User: What chemical problem does this site pose? The target is a glucose-6-phosphate isomerase family protein from Aeromonas, possibly one domain of it, and the binder is a 70-residue minibinder.

Target sequence: MLPSSGVEGDLNMGVTHLEAGMIGNEFFMTRGHIHARAEQAEYYFGLCGRGLLLLQDMAGVCRLEQVFAGSVHHIPGHVAHRLVNTGETQLSALAVWPAIAGHDYRLMAERGFGLRVVAGKEGEPCVVSSEVSVSIT

Starting binder: MLRIIIEFYYSDNDESLEEGEEFFEEYAELLRQIPGFELRINVYEYYDPDGDDEYGYLVRVYQLILTLKR

Advisor: The site offers an exposed strand edge, whose backbone needs hydrogen-bond partners, amid a mix of greasy and charged side chains. The binder lays its first strand along target M13 to E19 and must also suit the neighboring loops. All structures and outcomes here are a model's predictions, not laboratory measurements.

User: What does I4->A + Y46->G do? Binder I4 rests on target M13, while Y46 lies against target R31 and hydrogen-bonds to its backbone.

Advisor: It is predicted to diminish binding, and no reliable pose emerges. Both swaps strip away contact surface, so either could be responsible.

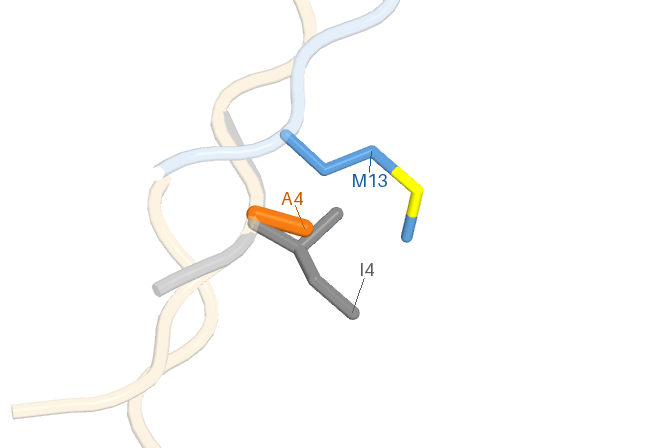
I4->A near target M13, overlaid on the earlier pose, with the old side chain gray, the new one orange and target residues blue. Throughout, dashed lines are the polar contacts of just the one model drawn; the description keeps to bonds found in a majority of the models.

User: And I4->M + I5->T? Besides pairing with the target strand, binder I5 touches target L2, N12 and W97.

Advisor: Computed binding goes down, leaving the placement uncertain. Threonine may be too small and polar beside W97, though methionine could share the blame.

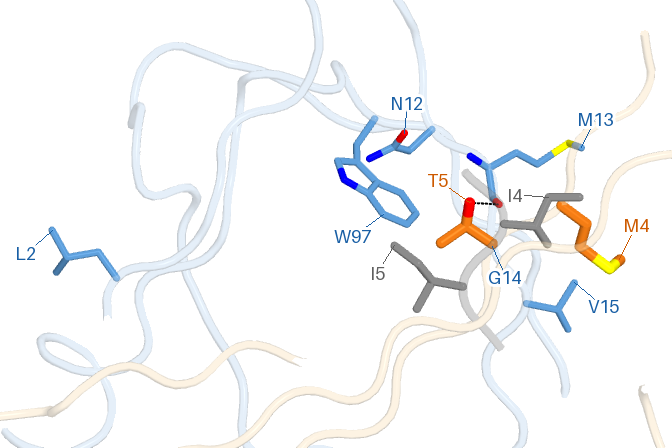
I4->M + I5->T with target L2, N12, M13 and W97.

User: What about R3->A + F8->L + Y9->M + Y10->F? In order, the old residues hydrogen-bond to target S5, touch H17, cover T16, L18, F28 and T30, and touch E19.

Advisor: This is a predicted loss, without a dependable pose. Removing the ring at position 9 may matter, but the swaps cannot be separated.

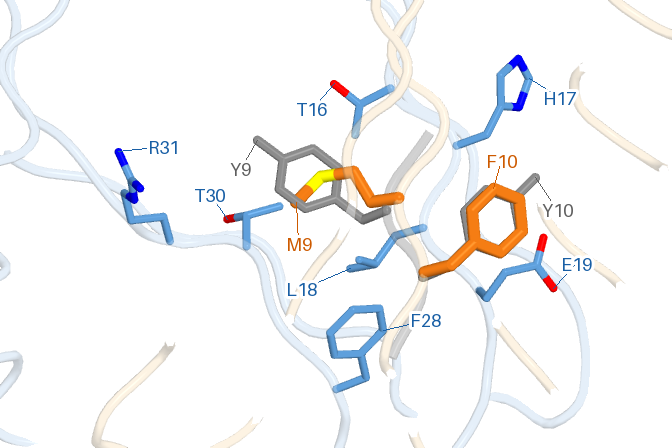
Y9->M + Y10->F with target T16, L18, E19, F28 and T30.

User: How does M1->L + D48->Q fare? Binder M1 makes a backbone hydrogen bond to target D10, and D48 grazes target I23 and M29.

Advisor: It is predicted to boost binding and becomes the working design. L1 keeps the bond, and Q48 settles against M29. A longer, uncharged side chain plausibly suits that greasy neighbor, although L1 may contribute.

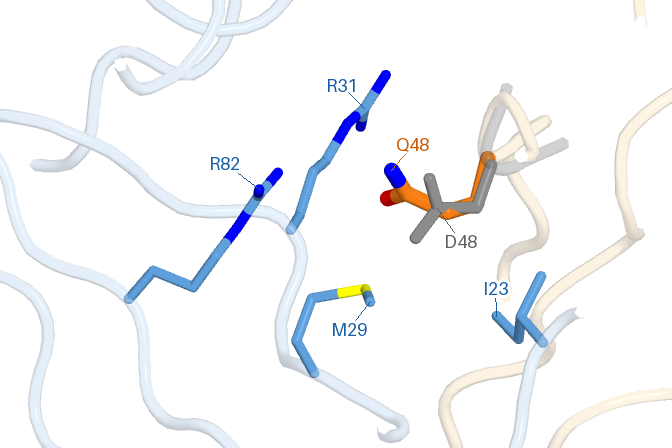
D48->Q with target I23, M29, R31 and R82.

User: What follows from R3->A + E7->L? Binder R3 bonds to target S5 and pairs with M13, while E7 pairs with V15 and H17 through its backbone.

Advisor: Computed binding drops sharply, and no pose is trustworthy. Alanine cannot reach S5, but backbone contacts alone do not explain why glutamate would matter.

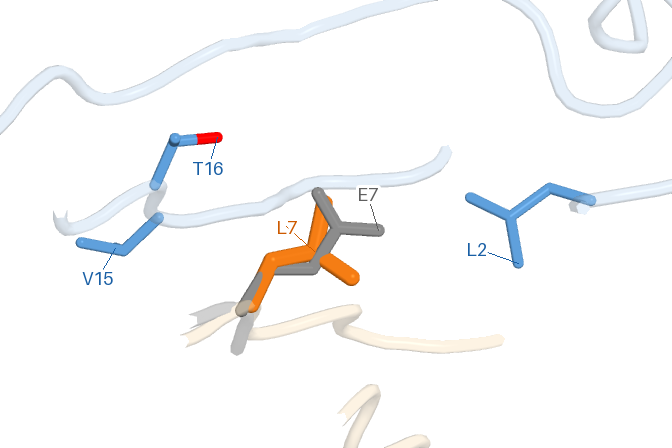
E7->L overlaid on the earlier pose, with target L2, V15 and T16.

User: And I6->M + Y9->P? Binder I6 skims target V15 and H17, while Y9 pairs its backbone with H17 and E19.

Advisor: It is predicted to be very damaging, with no credible pose. Proline lacks both the aromatic ring and a backbone NH, so it probably disrupts packing and strand pairing together.

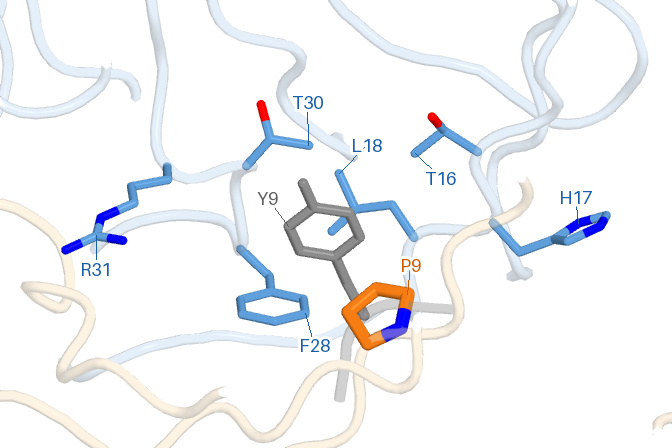
Y9->P overlaid on the earlier pose, with target T16, H17, L18 and F28.

User: What of R3->F + Y9->H, at the contacts with target S5 and the patch around F28?

Advisor: The pair is predicted to be tolerated, and the working design stays. Binder F3 leans on S5, while H9 still covers L18, F28 and T30 but not T16. Both keep their backbone pairing, and a flat ring at position 9 seems to preserve most of the fit.

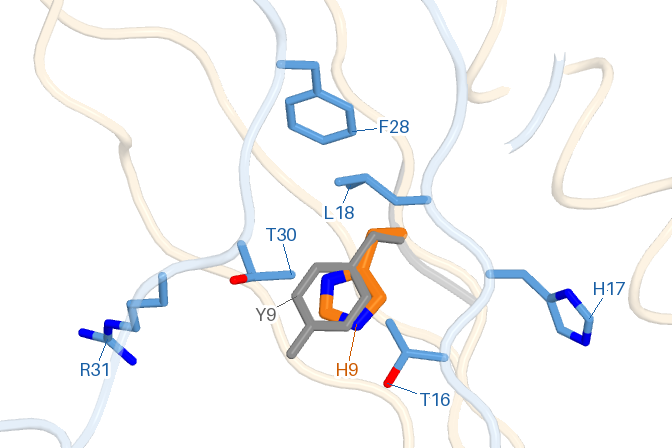
Y9->H with target T16, L18, F28 and T30.

User: How about I6->V + D52->R? Binder I6 only brushes target V15 and H17, as D52 does target S133.

Advisor: Computed binding is about level, so neither is kept. V6 remains marginal, and R52 reaches target G24 without evident benefit.

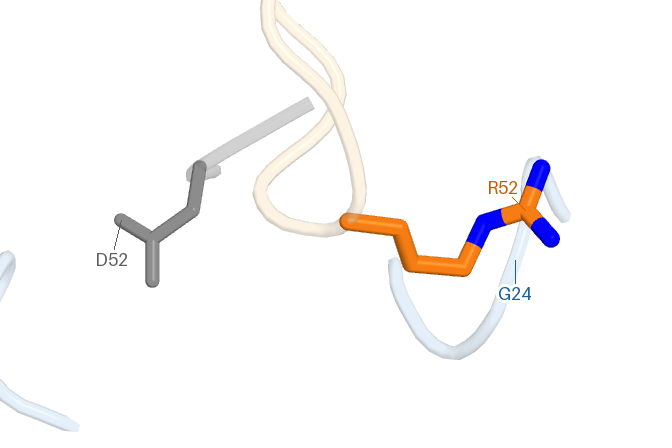
D52->R with target G24, the old binder overlaid on the new pose.

User: And L1->K + Q63->A? Binder L1 has its backbone bond to target D10, and Q63 grazes target L2.

Advisor: Predicted binding hardly changes, and the candidate is set aside. Neither new residue holds a lasting contact, suggesting that these peripheral interactions add little.

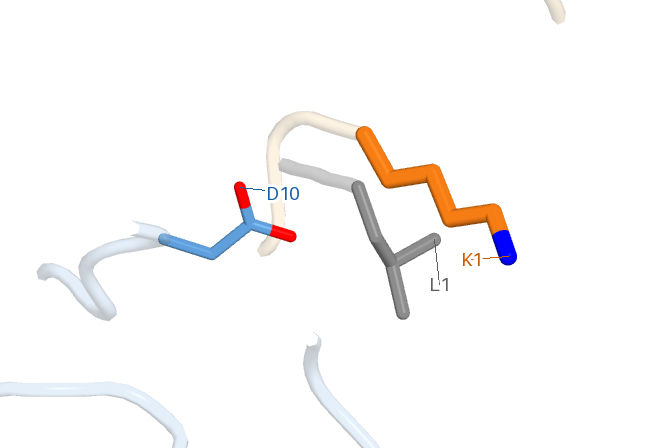
L1->K with target D10.

User: What does L1->Q + Y10->L do, given their contacts with target D10 and E19?

Advisor: It is expected to be neutral and is not carried forward. Q1 retains the backbone bond and binder L10 still meets E19, so that contact apparently needs no ring.

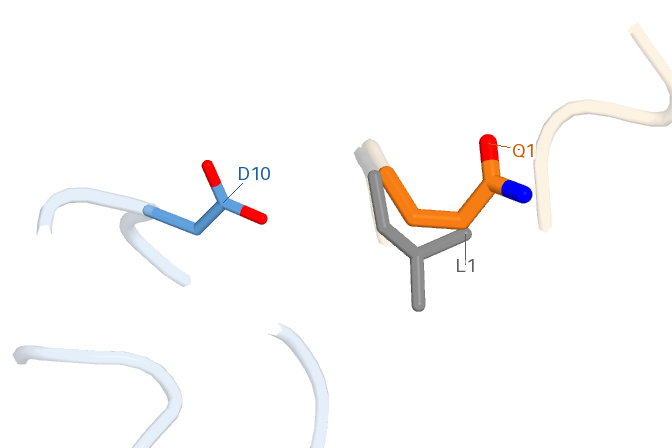
L1->Q with target D10.

User: What about F8->I + F23->Q? Binder F8 lies on target H17, and F23, in the helix, has no persistent target contact.

Advisor: This is a predicted gain and the new working design. I8 still touches H17, Q23 hydrogen-bonds to target Q90, and binder Y27 now rests against H17 and bonds to it. The smaller residue at 8 may make room for the helix while glutamine supplies a polar partner, but neither is tested alone.

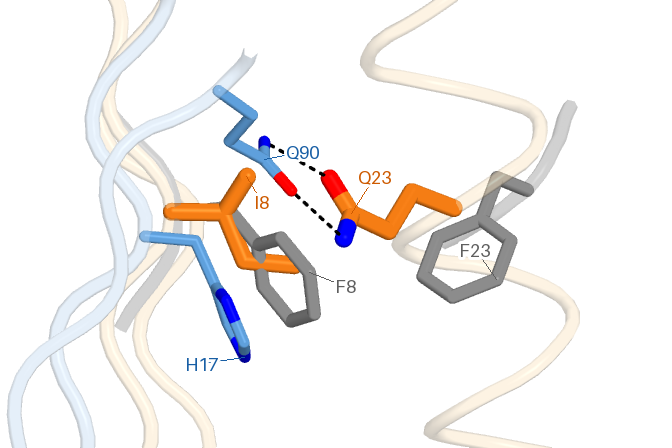
F8->I + F23->Q with target H17 and Q90.

User: And E7->T + Y46->W? Binder E7 pairs with target V15 and H17, and Y46 holds target R31.

Advisor: It is expected to hurt badly, and the pose becomes unreliable. Tryptophan lacks the hydroxyl that likely bonds to R31, though replacing E7 could matter as much.

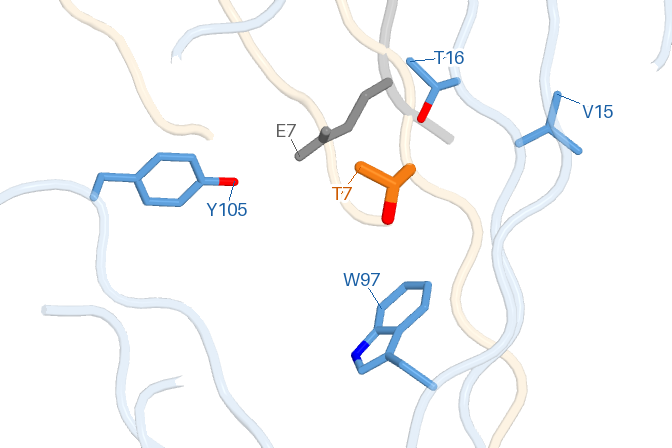
E7->T with target V15, T16, W97 and Y105.

User: How does R3->Q + I6->V + Y27->Q + Y46->F fare? Binder I6 now rests on target V15, and the others hydrogen-bond to target S5, H17 and R31.

Advisor: It is a large predicted loss. Q3 trades S5 for a backbone hydrogen bond with N12, Q27 leaves H17, and F46 touches R31 without bonding. V6 loosens, and binder I5 loses N12. Since valine was tolerated earlier, the lost hydrogen bonds and Y27 packing are likelier causes.

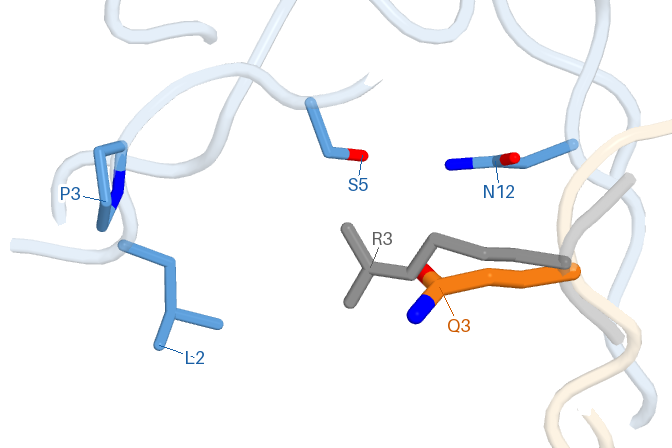
R3->Q with target L2, P3, S5 and N12.

User: What about I6->F + E7->I, where the binder strand runs along target V15 and H17?

Advisor: Computed binding falls steeply, with no convincing placement. Phenylalanine may crowd the interface, or losing glutamate may be costly, but the contacts do not settle it.

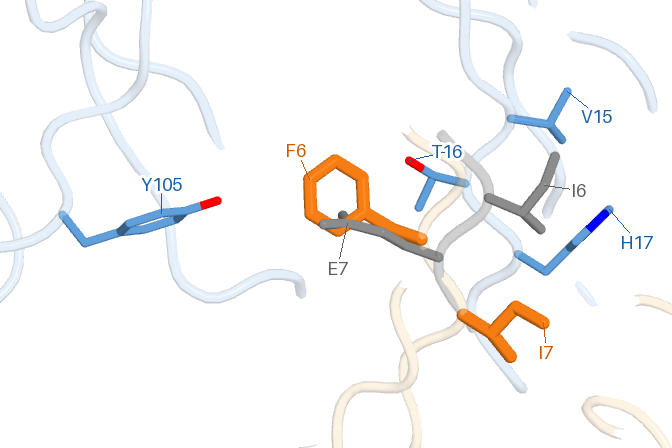
I6->F + E7->I with target V15, T16, H17 and Y105.

User: And S11->P + D52->S? Binder S11 hydrogen-bonds to target E19 and touches F28, while D52 skims target R116.

Advisor: It is predicted to be advantageous and becomes the working design. P11 nestles against E19, I23 and F28, and binder Y57 gains contact with F28. S52 makes no steady contact, and Q48 slips off I23 and M29. Proline probably fits here because it sits beyond the paired stretch, where nonpolar packing can replace serine's bonds.

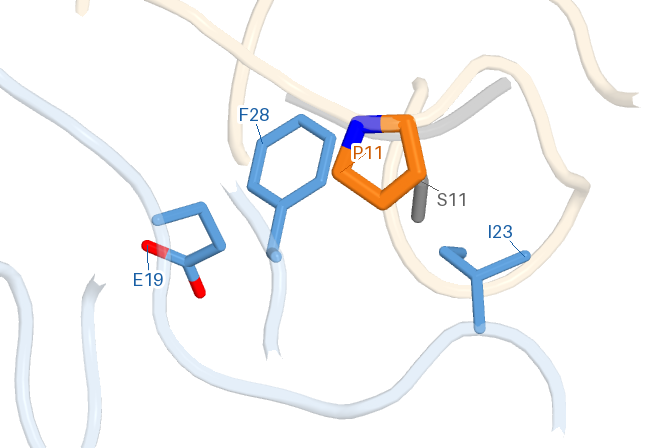
S11->P with target E19, I23 and F28.

User: What does I4->F + I6->V + Y9->F + G51->Y do? The old residues touch target M13, V15, the F28 patch and, faintly, R116.

Advisor: Computed binding goes up, and all are kept. F4 spreads across M13, G14 and V15, V6 makes only light contact, and F9 preserves the tyrosine's contacts. Y51 lies against target E26, R116, V118 and V128, with a backbone hydrogen bond to E26. Binder L1 exchanges D10 for N12 and M13, and binder L2 pairs with target L11. The added aromatic surface at 4 and 51 is a plausible cause, though no swap is isolated.

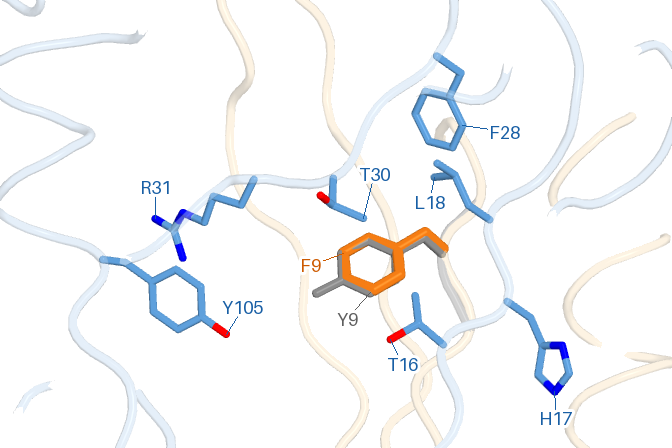
Y9->F with target T16, L18, F28 and T30.

User: Which design comes out best overall?

Advisor: This one, with a confidently modelled interface and predicted binding far above the start. It carries M1->L + I4->F + I6->V + F8->I + Y9->F + S11->P + F23->Q + D48->Q + G51->Y + D52->S.

Final sequence: LLRFIVEIFYPDNDESLEEGEEQFEEYAELLRQIPGFELRINVYEYYQPDYSDEYGYLVRVYQLILTLKR

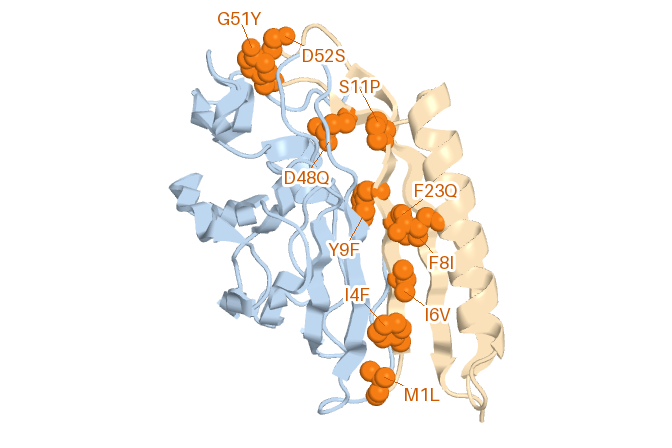
The whole final complex, target pale blue and binder pale orange, with side chains that differ from the start as orange spheres.

User: What does this target want from a binder?

Advisor: The predictions favor an unbroken strand, with binder positions 3, 5, 7 and 9 pairing along target M13 to E19. They favor a large hydrophobe at 4 over M13, isoleucine at 5 against W97, a ring at 9 over L18, F28 and T30, and proline at 11 beside I23.

Around that strand, they favor glutamine at 23 for Q90 and tyrosines at 27 for H17, at 46 for R31 and at 51 for the R116 and V118 patch. Positions 1, 10 and 52 look permissive.

They disfavor proline within the paired stretch, small residues at 4 or 5, and replacing Y46 or E7. Every E7 swap accompanies a large predicted loss, although the contacts do not explain why. Because swaps always come in groups, each of these preferences remains an inference.